Student: The target is a gamma-glutamylcyclotransferase family protein from Seohaeicola: MSRMRWKAAALGGAIVGLWGLIAHMPVYLPPVTPAMLDAQPAQDSGPQDVFGYATLKHSLLRFVVIGRPVSAAPAQLEGFLREGRDLRRDSGSVVAGQVFTVGPEGLLRLDRYERLGERYRRDLRTLNDGRDVWVYQLLPAARQ

The starting minibinder is: SIKAALLRAFLEVLLPLTREQARRERERQRGRPRAYLEQQARNDEIDLQDIREQFEYPARQMQ

This is the structural model for those sequences.
């Protein structure tokens, strides 16, 4: 095997290993906590929609956190204004973001990433098209 | 630790790719007002900083 083909094979092996890590062994995410388990939707609730207005807007980050590619569509959340990393209630304002769908494992990975119960909370909000979506917002202590 | 170092090297790839993707998305919106695009650019940089901080915290915990 030539030096060039060996380098290409090594790169290919590293990429496959990274995909395996992201898909199956998310050691880079914070651990599961009781708060996250308590916040899981009922077992038969089906897929969950999530609205991302900040870091979760970015498709590559969603892939790394959720462990697989997910499609997202543009959406607006009425009654809020984005301030830095957070949302503030503001009647008459809208926040642009992305809506995407996850299963139970994906939602748990998002909760781990957001440190649900420590750094973020999530609430179910209704978009202007009638869909109910999870929205992460900073807890008061984390705003400091 | 070795795991923390690997995660930081991973971020060296993730952050530039995410920044480039965000820049391309802003370019697709050239019809929008300049002030809107400038605010979006500021928000995108806030997001990149937050991504780094969120992943660096778990890396420190691995030590």
């Amino acid at each position: 095997m030539s030096r060039m083909r060996w380098k290409a094979a090594a790169l290919g092996g590293a990429i496959v290993g990274l995909w395996g890590l992201i898909a199956h062994m998310p050691v880079y995410l914070p651990p599961v906590t009781p708060a996250m388990l308590d916040a899981q939707p009922a077992q038969d609730s089906g897929p969950q929609d999530v609205f991302g207005y900040a870091t979760l807007k970015h498709s590559l980050l969603r892939f790394v956190v959720i462990g697989r590619p997910v499609s997202a569509a543009p959406a607006q959340l009425e009654g809020f204004l984005r301030e830095g990393r957070d949302l503030r209630r503001d009647s008459g304002s809208v926040v642009a973001g992305q809506v995407f769908t996850v299963g139970p494992e994906g939602l748990l990975r998002l909760d781990r990433y957001e440190r649900l119960g420590e750094r973020y909370r999530r609430d179910l909000r209704t978009l202007n098209d009638g869909r109910d979506v999870w929205v992460y917002q900073l807890l008061p202590a984390a705003r400091q | 630790s070795i795991k923390a170092a690997l995660l930081r090297a991973f971020l060296e790839v993730l952050l530039p790719l995410t920044r480039e993707q965000a820049r391309r998305e802003r370019e697709r919106q050239r019809g929008r007002p300049r002030a809107y695009l400038e605010q979006q650019a500021r928000n995108d940089e806030i997001d990149l900083q937050d991504i780094r901080e969120q992943f660096e915290y778990p890396a420190r915990q691995m030590q």

Tutor: All structures and binding outcomes here are computed predictions, not measurements.

Student: Tell me whether the binder swaps Y36T and I51L affect binding.

Tutor: They seem to: predicted binding weakens greatly, so the starting design remains our baseline. In the binder's second helix, I51 rests against target T55 and L61, while leucine, branching farther from the backbone, keeps only L61. Position 36 loses just a faint touch on target A96, which makes I51L the likelier cause.

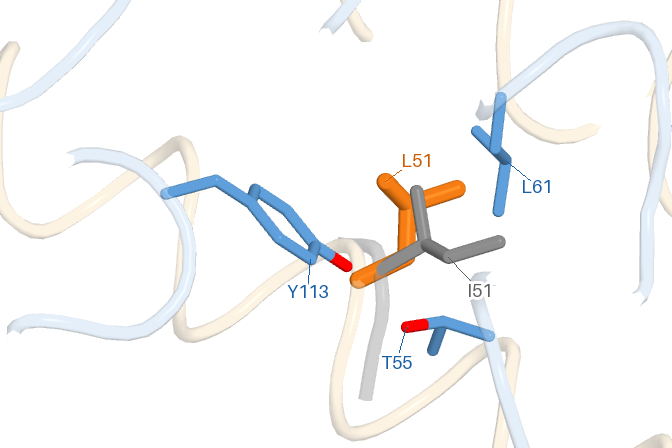
I51L beside target T55, L61 and Y113, with the old side chain gray, the new one orange and target residues blue. Dashes in these pictures mark polar contacts in a single prediction; only those that persist from model to model count as bonds in the text.

Student: Is the design with F10Y, L14A, D47Y and F55M a weaker or stronger partner?

Tutor: Far weaker, the prediction suggests. It gives no reliable placement, so the new contacts are unknown. Plausibly, tyrosine cannot replace D47's salt bridges to target K57 and R82, but the other swaps all alter hydrophobic contact residues too.

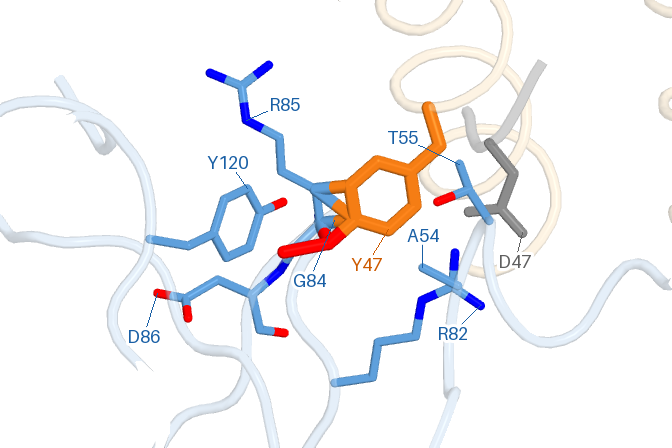
D47Y with target A54, T55, R82 and R85.

Student: How do L7M, L14K, D50E and Y57P alter the interaction?

Tutor: The modelled interaction is greatly diminished, and the binder's position is again uncertain. Lysine puts a charge where L14 met target L60, and proline may disrupt the helix where Y57 met target R115. Neither guess tells us what L7M or D50E does.

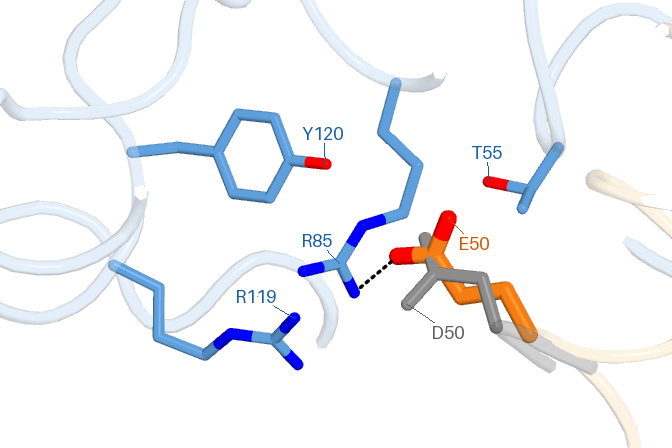
D50E with target T55, R85, R119 and Y120.

Student: Is binding worse or better with D50N, E53D, F55Y and Y57H?

Tutor: Much worse, as predicted here. Neutral N50 trades salt bridges with target R85 and R119 for hydrogen bonds to R85 and Y120. The more polar Y55 leaves target Y28, L61 and V64, keeping Y113 and reaching P30. H57 lets go of target R115, while D53 still pairs with R85. Lost charge and lost packing could both matter.

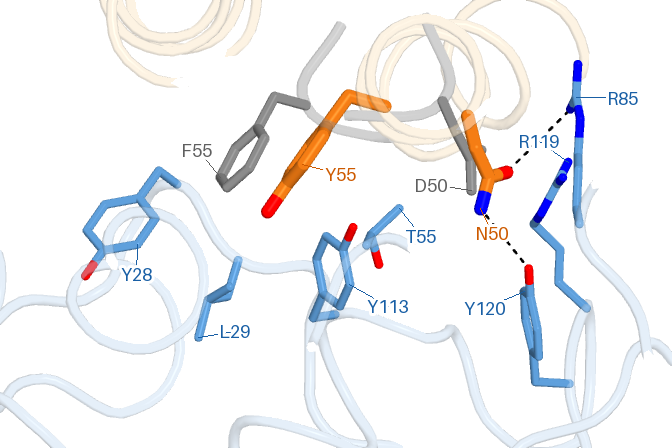
F55Y and D50N with target Y28, R85, Y113, R119 and Y120.

Student: Does the design with I51L and Y57Q show enhanced affinity over the baseline?

Tutor: No, predicted affinity is diminished. L51 again misses target T55, Q57 gives up the ring's contact with target R115, and the binder's F55 slips off target L61 and Y113. Leucine looks a poor fit at 51, though neither design isolates it.

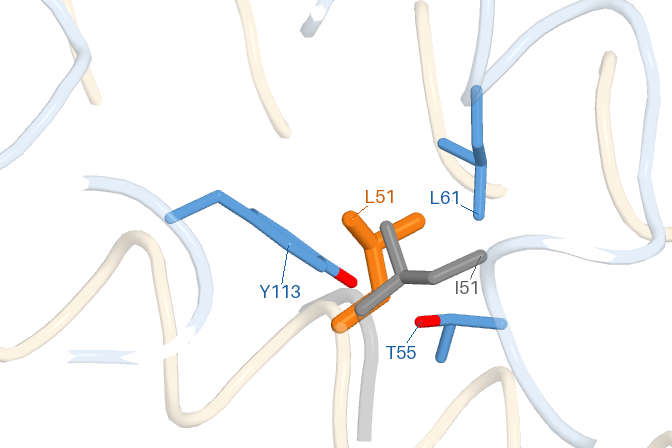
I51L with target T55, L61 and Y113.

Student: Tell me whether F10I and D50E affect binding.

Tutor: They seem to: predicted binding improves, and this becomes the baseline. E50 keeps the salt bridges to target R85 and R119 and adds a hydrogen bond to Y120, presumably through its longer reach. In the first helix, I10 meets target Y28, where phenylalanine met L18 and V64. The credit belongs to the pair.

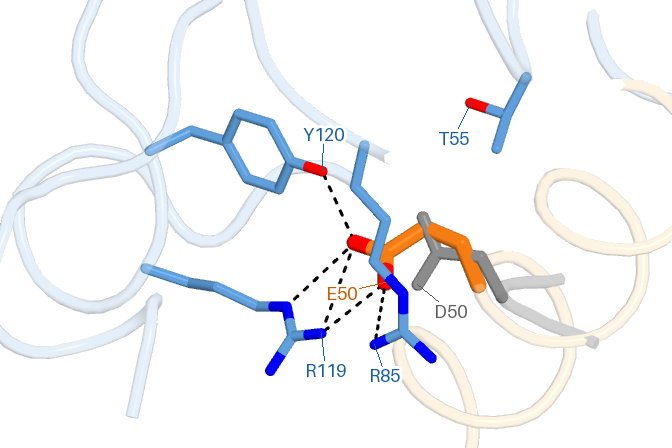
D50E with target T55, R85, R119 and Y120.

Student: Do E25K and Y57W make a weaker or stronger partner?

Tutor: Apparently neither, by prediction, so the baseline stands. Tryptophan lies against target R115 as tyrosine did, and K25, at a position previously without steady contact, only grazes target K57 and Q98.

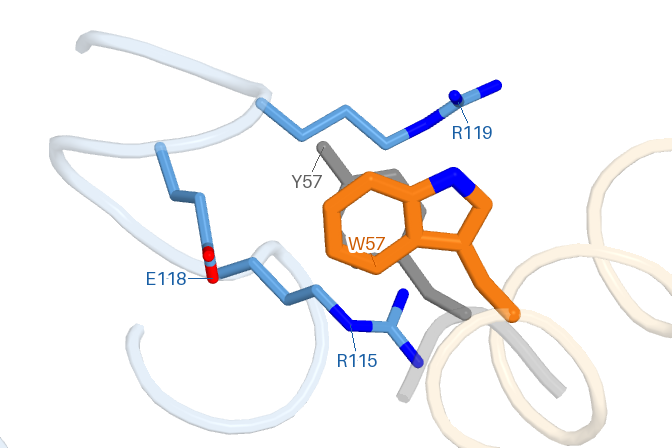
Y57W with target R115, E118 and R119.

Student: State how N43R and E53Q alter the interaction.

Tutor: They leave the computed interaction about the same, and neither is kept. R43 hydrogen-bonds to the backbone of target R82 but brings like charges together. Q53 replaces salt bridges to target R85 and R119 with a hydrogen bond to R85. The contacts don't explain why this costs so little.

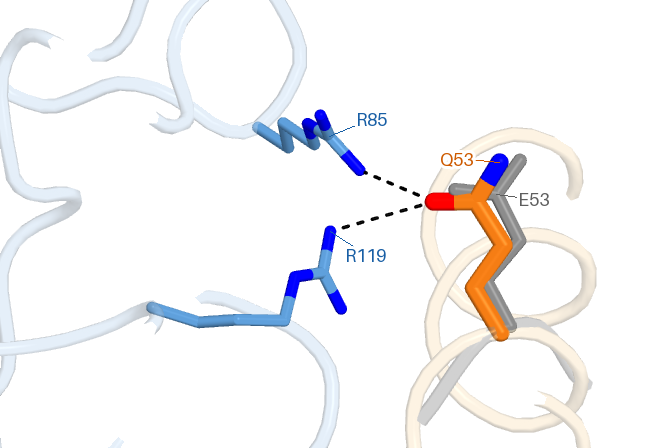
E53Q with target R85 and R119.

Student: Is binding worse or better with T18V and N43E?

Tutor: Neither; predicted binding is essentially unchanged, as is the baseline. V18 keeps target H58 and adds L60, but the binder's L14 loses target L61, perhaps offsetting that. E43 contacts target R82 as asparagine did, without a salt bridge.

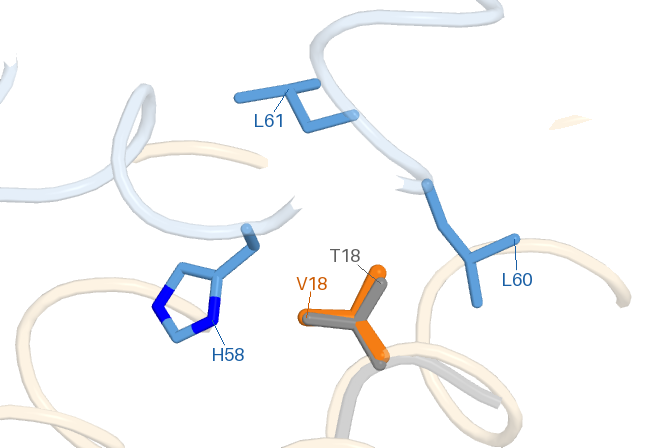
T18V with target H58, L60 and L61.

Student: Do D47Q and E53W enhance affinity over the baseline?

Tutor: No, expected affinity falls. Q47 keeps the hydrogen bond to target H58 but loses the R82 salt bridge and T55 packing. W53 exchanges its salt bridges for a backbone hydrogen bond with target R119. Since a neutral residue at 53 was tolerated earlier, I suspect the loss of D47, though tryptophan's bulk may contribute.

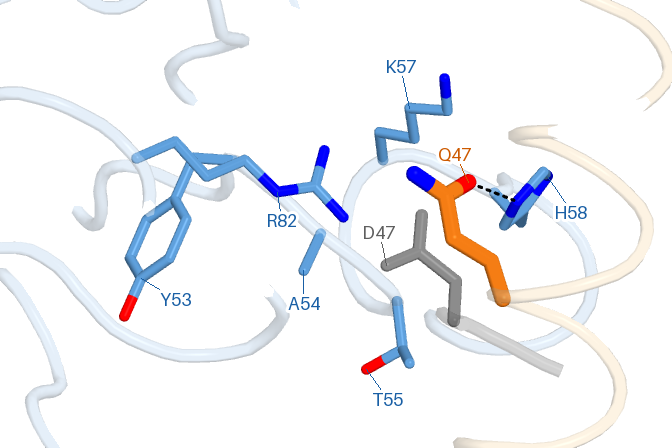
D47Q with target T55, K57, H58 and R82.

Student: Tell me whether L17S and N43M affect binding.

Tutor: They don't appear to in the model, and neither carries forward. Small, polar S17 only brushes target L60, where leucine packed. M43 stays against target R82 without the backbone hydrogen bond. Both lost contacts seem dispensable.

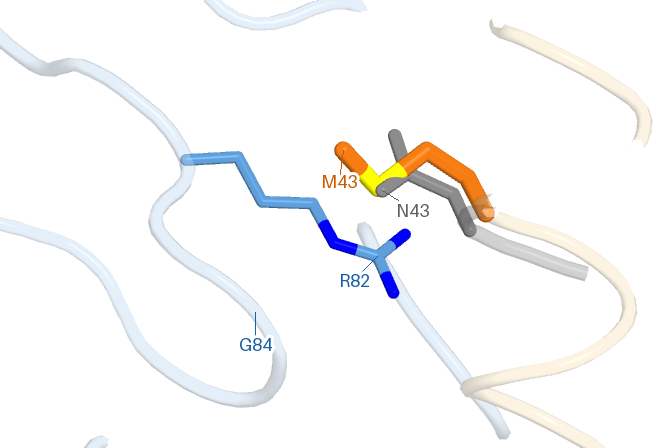
N43M with target R82 and G84.

Student: Is the design with T18I and P58V a weaker or stronger partner?

Tutor: Stronger, the prediction suggests, and both swaps join the baseline. Where threonine met only target H58, I18 also covers L60 and L61. P58 merely skimmed target R115, whereas V58 settles onto the target loop at Y28, L29 and P30. Better hydrophobic coverage probably outweighs the packing lost by binder residues I10, L14 and F55.

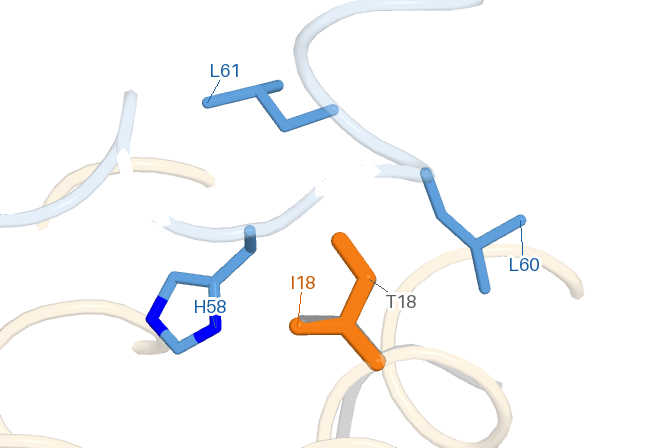
T18I with target H58, L60 and L61.

Student: How do P16A, E25K, N43D and Y57W alter the interaction?

Tutor: The predicted interaction is enhanced, making this the baseline. D43 keeps asparagine's contacts and adds a salt bridge to target R82. W57 holds target R115 and now reaches P30 and P31. A16 has no steady contact, and K25 hardly reaches target Q98. E25K with Y57W made no difference earlier, which points toward D43, though tryptophan may fit differently beside V58 and alanine may steady the first helix.

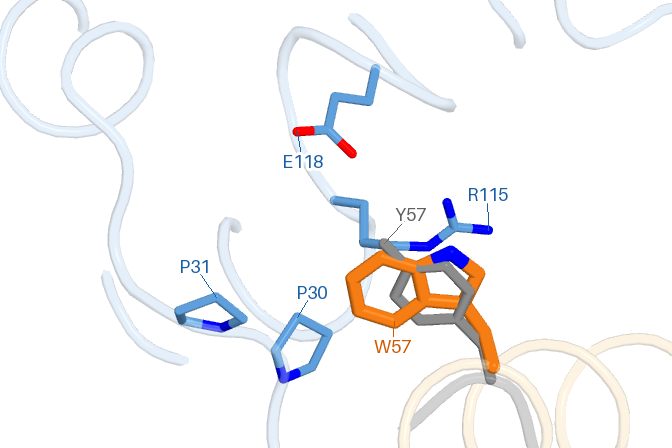
Y57W with target P30, P31 and R115.

Student: Is binding worse or better with D43G and I51Y?

Tutor: Far worse in the prediction. Glycine gives up nearly all contact with target R82 and tends to destabilize helices. Y51 keeps target L61 but trades T55 for Y113, which the binder's F55 no longer contacts. The larger ring may be crowding its neighbour out.

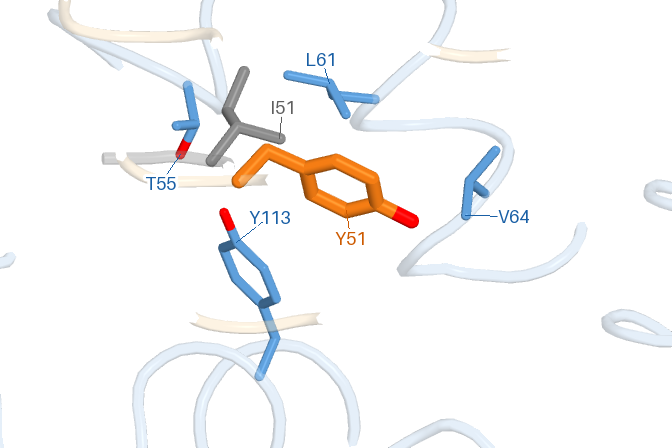
I51Y with target T55, L61, V64 and Y113.

Student: Does the design with L17A and W57Y show enhanced affinity?

Tutor: No, predicted affinity is comparable, so the baseline holds. Position 17 only grazes target L60 either way. Y57 loses target P31 but retains P30 and R115, suggesting that either large aromatic serves.

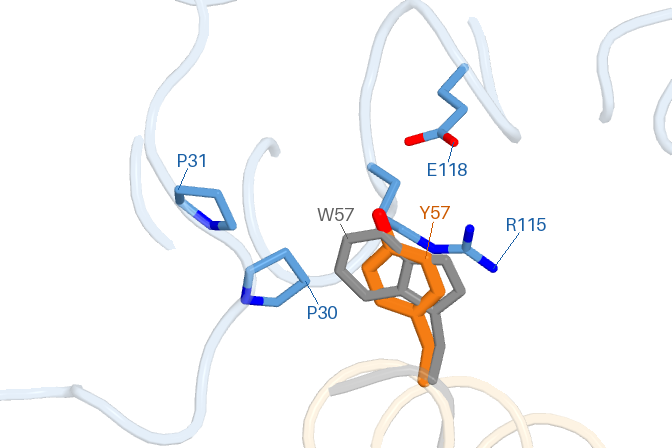
W57Y with target P30, P31 and R115.

Student: Tell me whether D47E and E53Y affect binding.

Tutor: They seem to: modelled binding weakens. E47 still pairs with target R82 and adds a salt bridge to K57, but the binder's D43 and Q54 lose hydrogen bonds to target R82 and R115, respectively. Y53 leans on target R119 without glutamate's salt bridges. Extra length at 47 or an aromatic at 53 could be responsible.

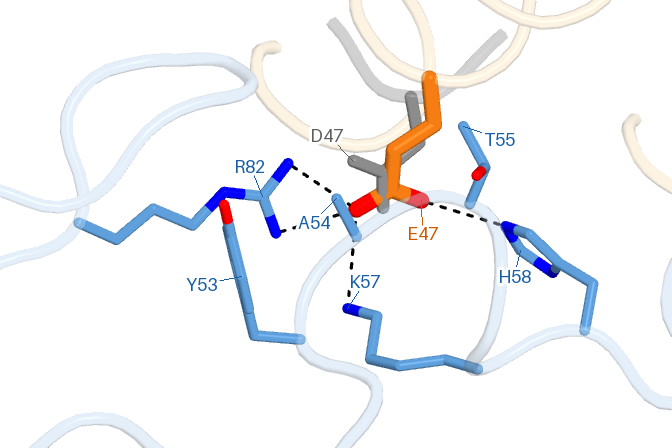
D47E with target T55, K57, H58 and R82.

Student: Do L14M and Q21D make a weaker or stronger partner?

Tutor: Apparently neither, as computed, so they are not adopted. M14 keeps target V64 and adds L60, while the shorter D21 loses the hydrogen bond to target S59 and its contact with L60. Gain and loss may cancel.

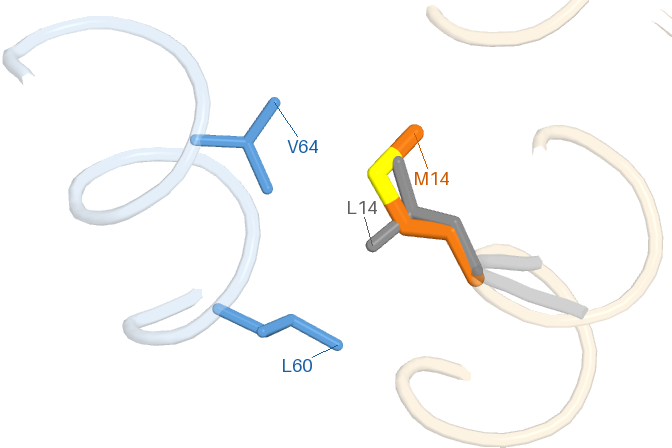
L14M with target L60 and V64.

Student: Which design comes out best overall?

Tutor: The one carrying F10I, P16A, T18I, E25K, N43D, D50E, Y57W and P58V, predicted to bind far better than the start: SIKAALLRAILEVLLALIREQARRKRERQRGRPRAYLEQQARDDEIDLQEIREQFEWVARQMQ

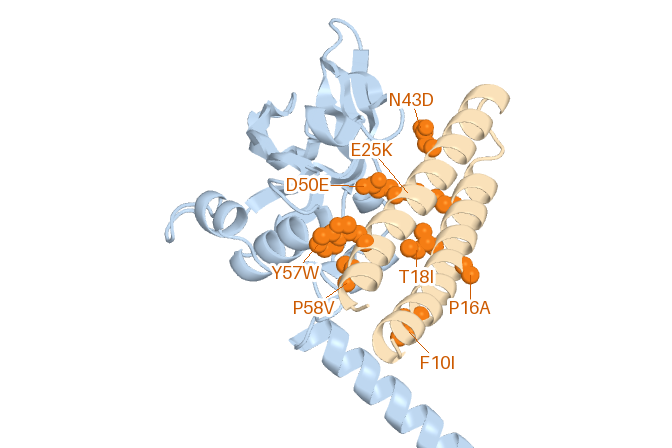
The final complex, with the target pale blue, the binder pale orange and side chains that differ from the start as orange spheres.

Student: What does this target want from a binder?

Tutor: The predictions favor acids along the second helix, facing target R82, R85 and R119: short aspartates at 43 and 47, and glutamates at 50 and 53. Positions 43 and 53 tolerate some alternatives, while 47 looks less forgiving.

They also favor fitted hydrophobic side chains: isoleucine at 18 against target H58, L60 and L61, isoleucine at 51 against T55 and L61, and phenylalanine at 55 against Y28 and Y113. A large aromatic at 57 and valine at 58 suit the target loop around P30. Binder positions 17 and 21 seem more permissive.

Because the swaps come in groups, individual preferences remain inferences. The predictions lean against removing the charge at 47 or 50, leucine or tyrosine at 51, aromatics at 53, replacing F55, and putting glycine at 43 or proline at 57.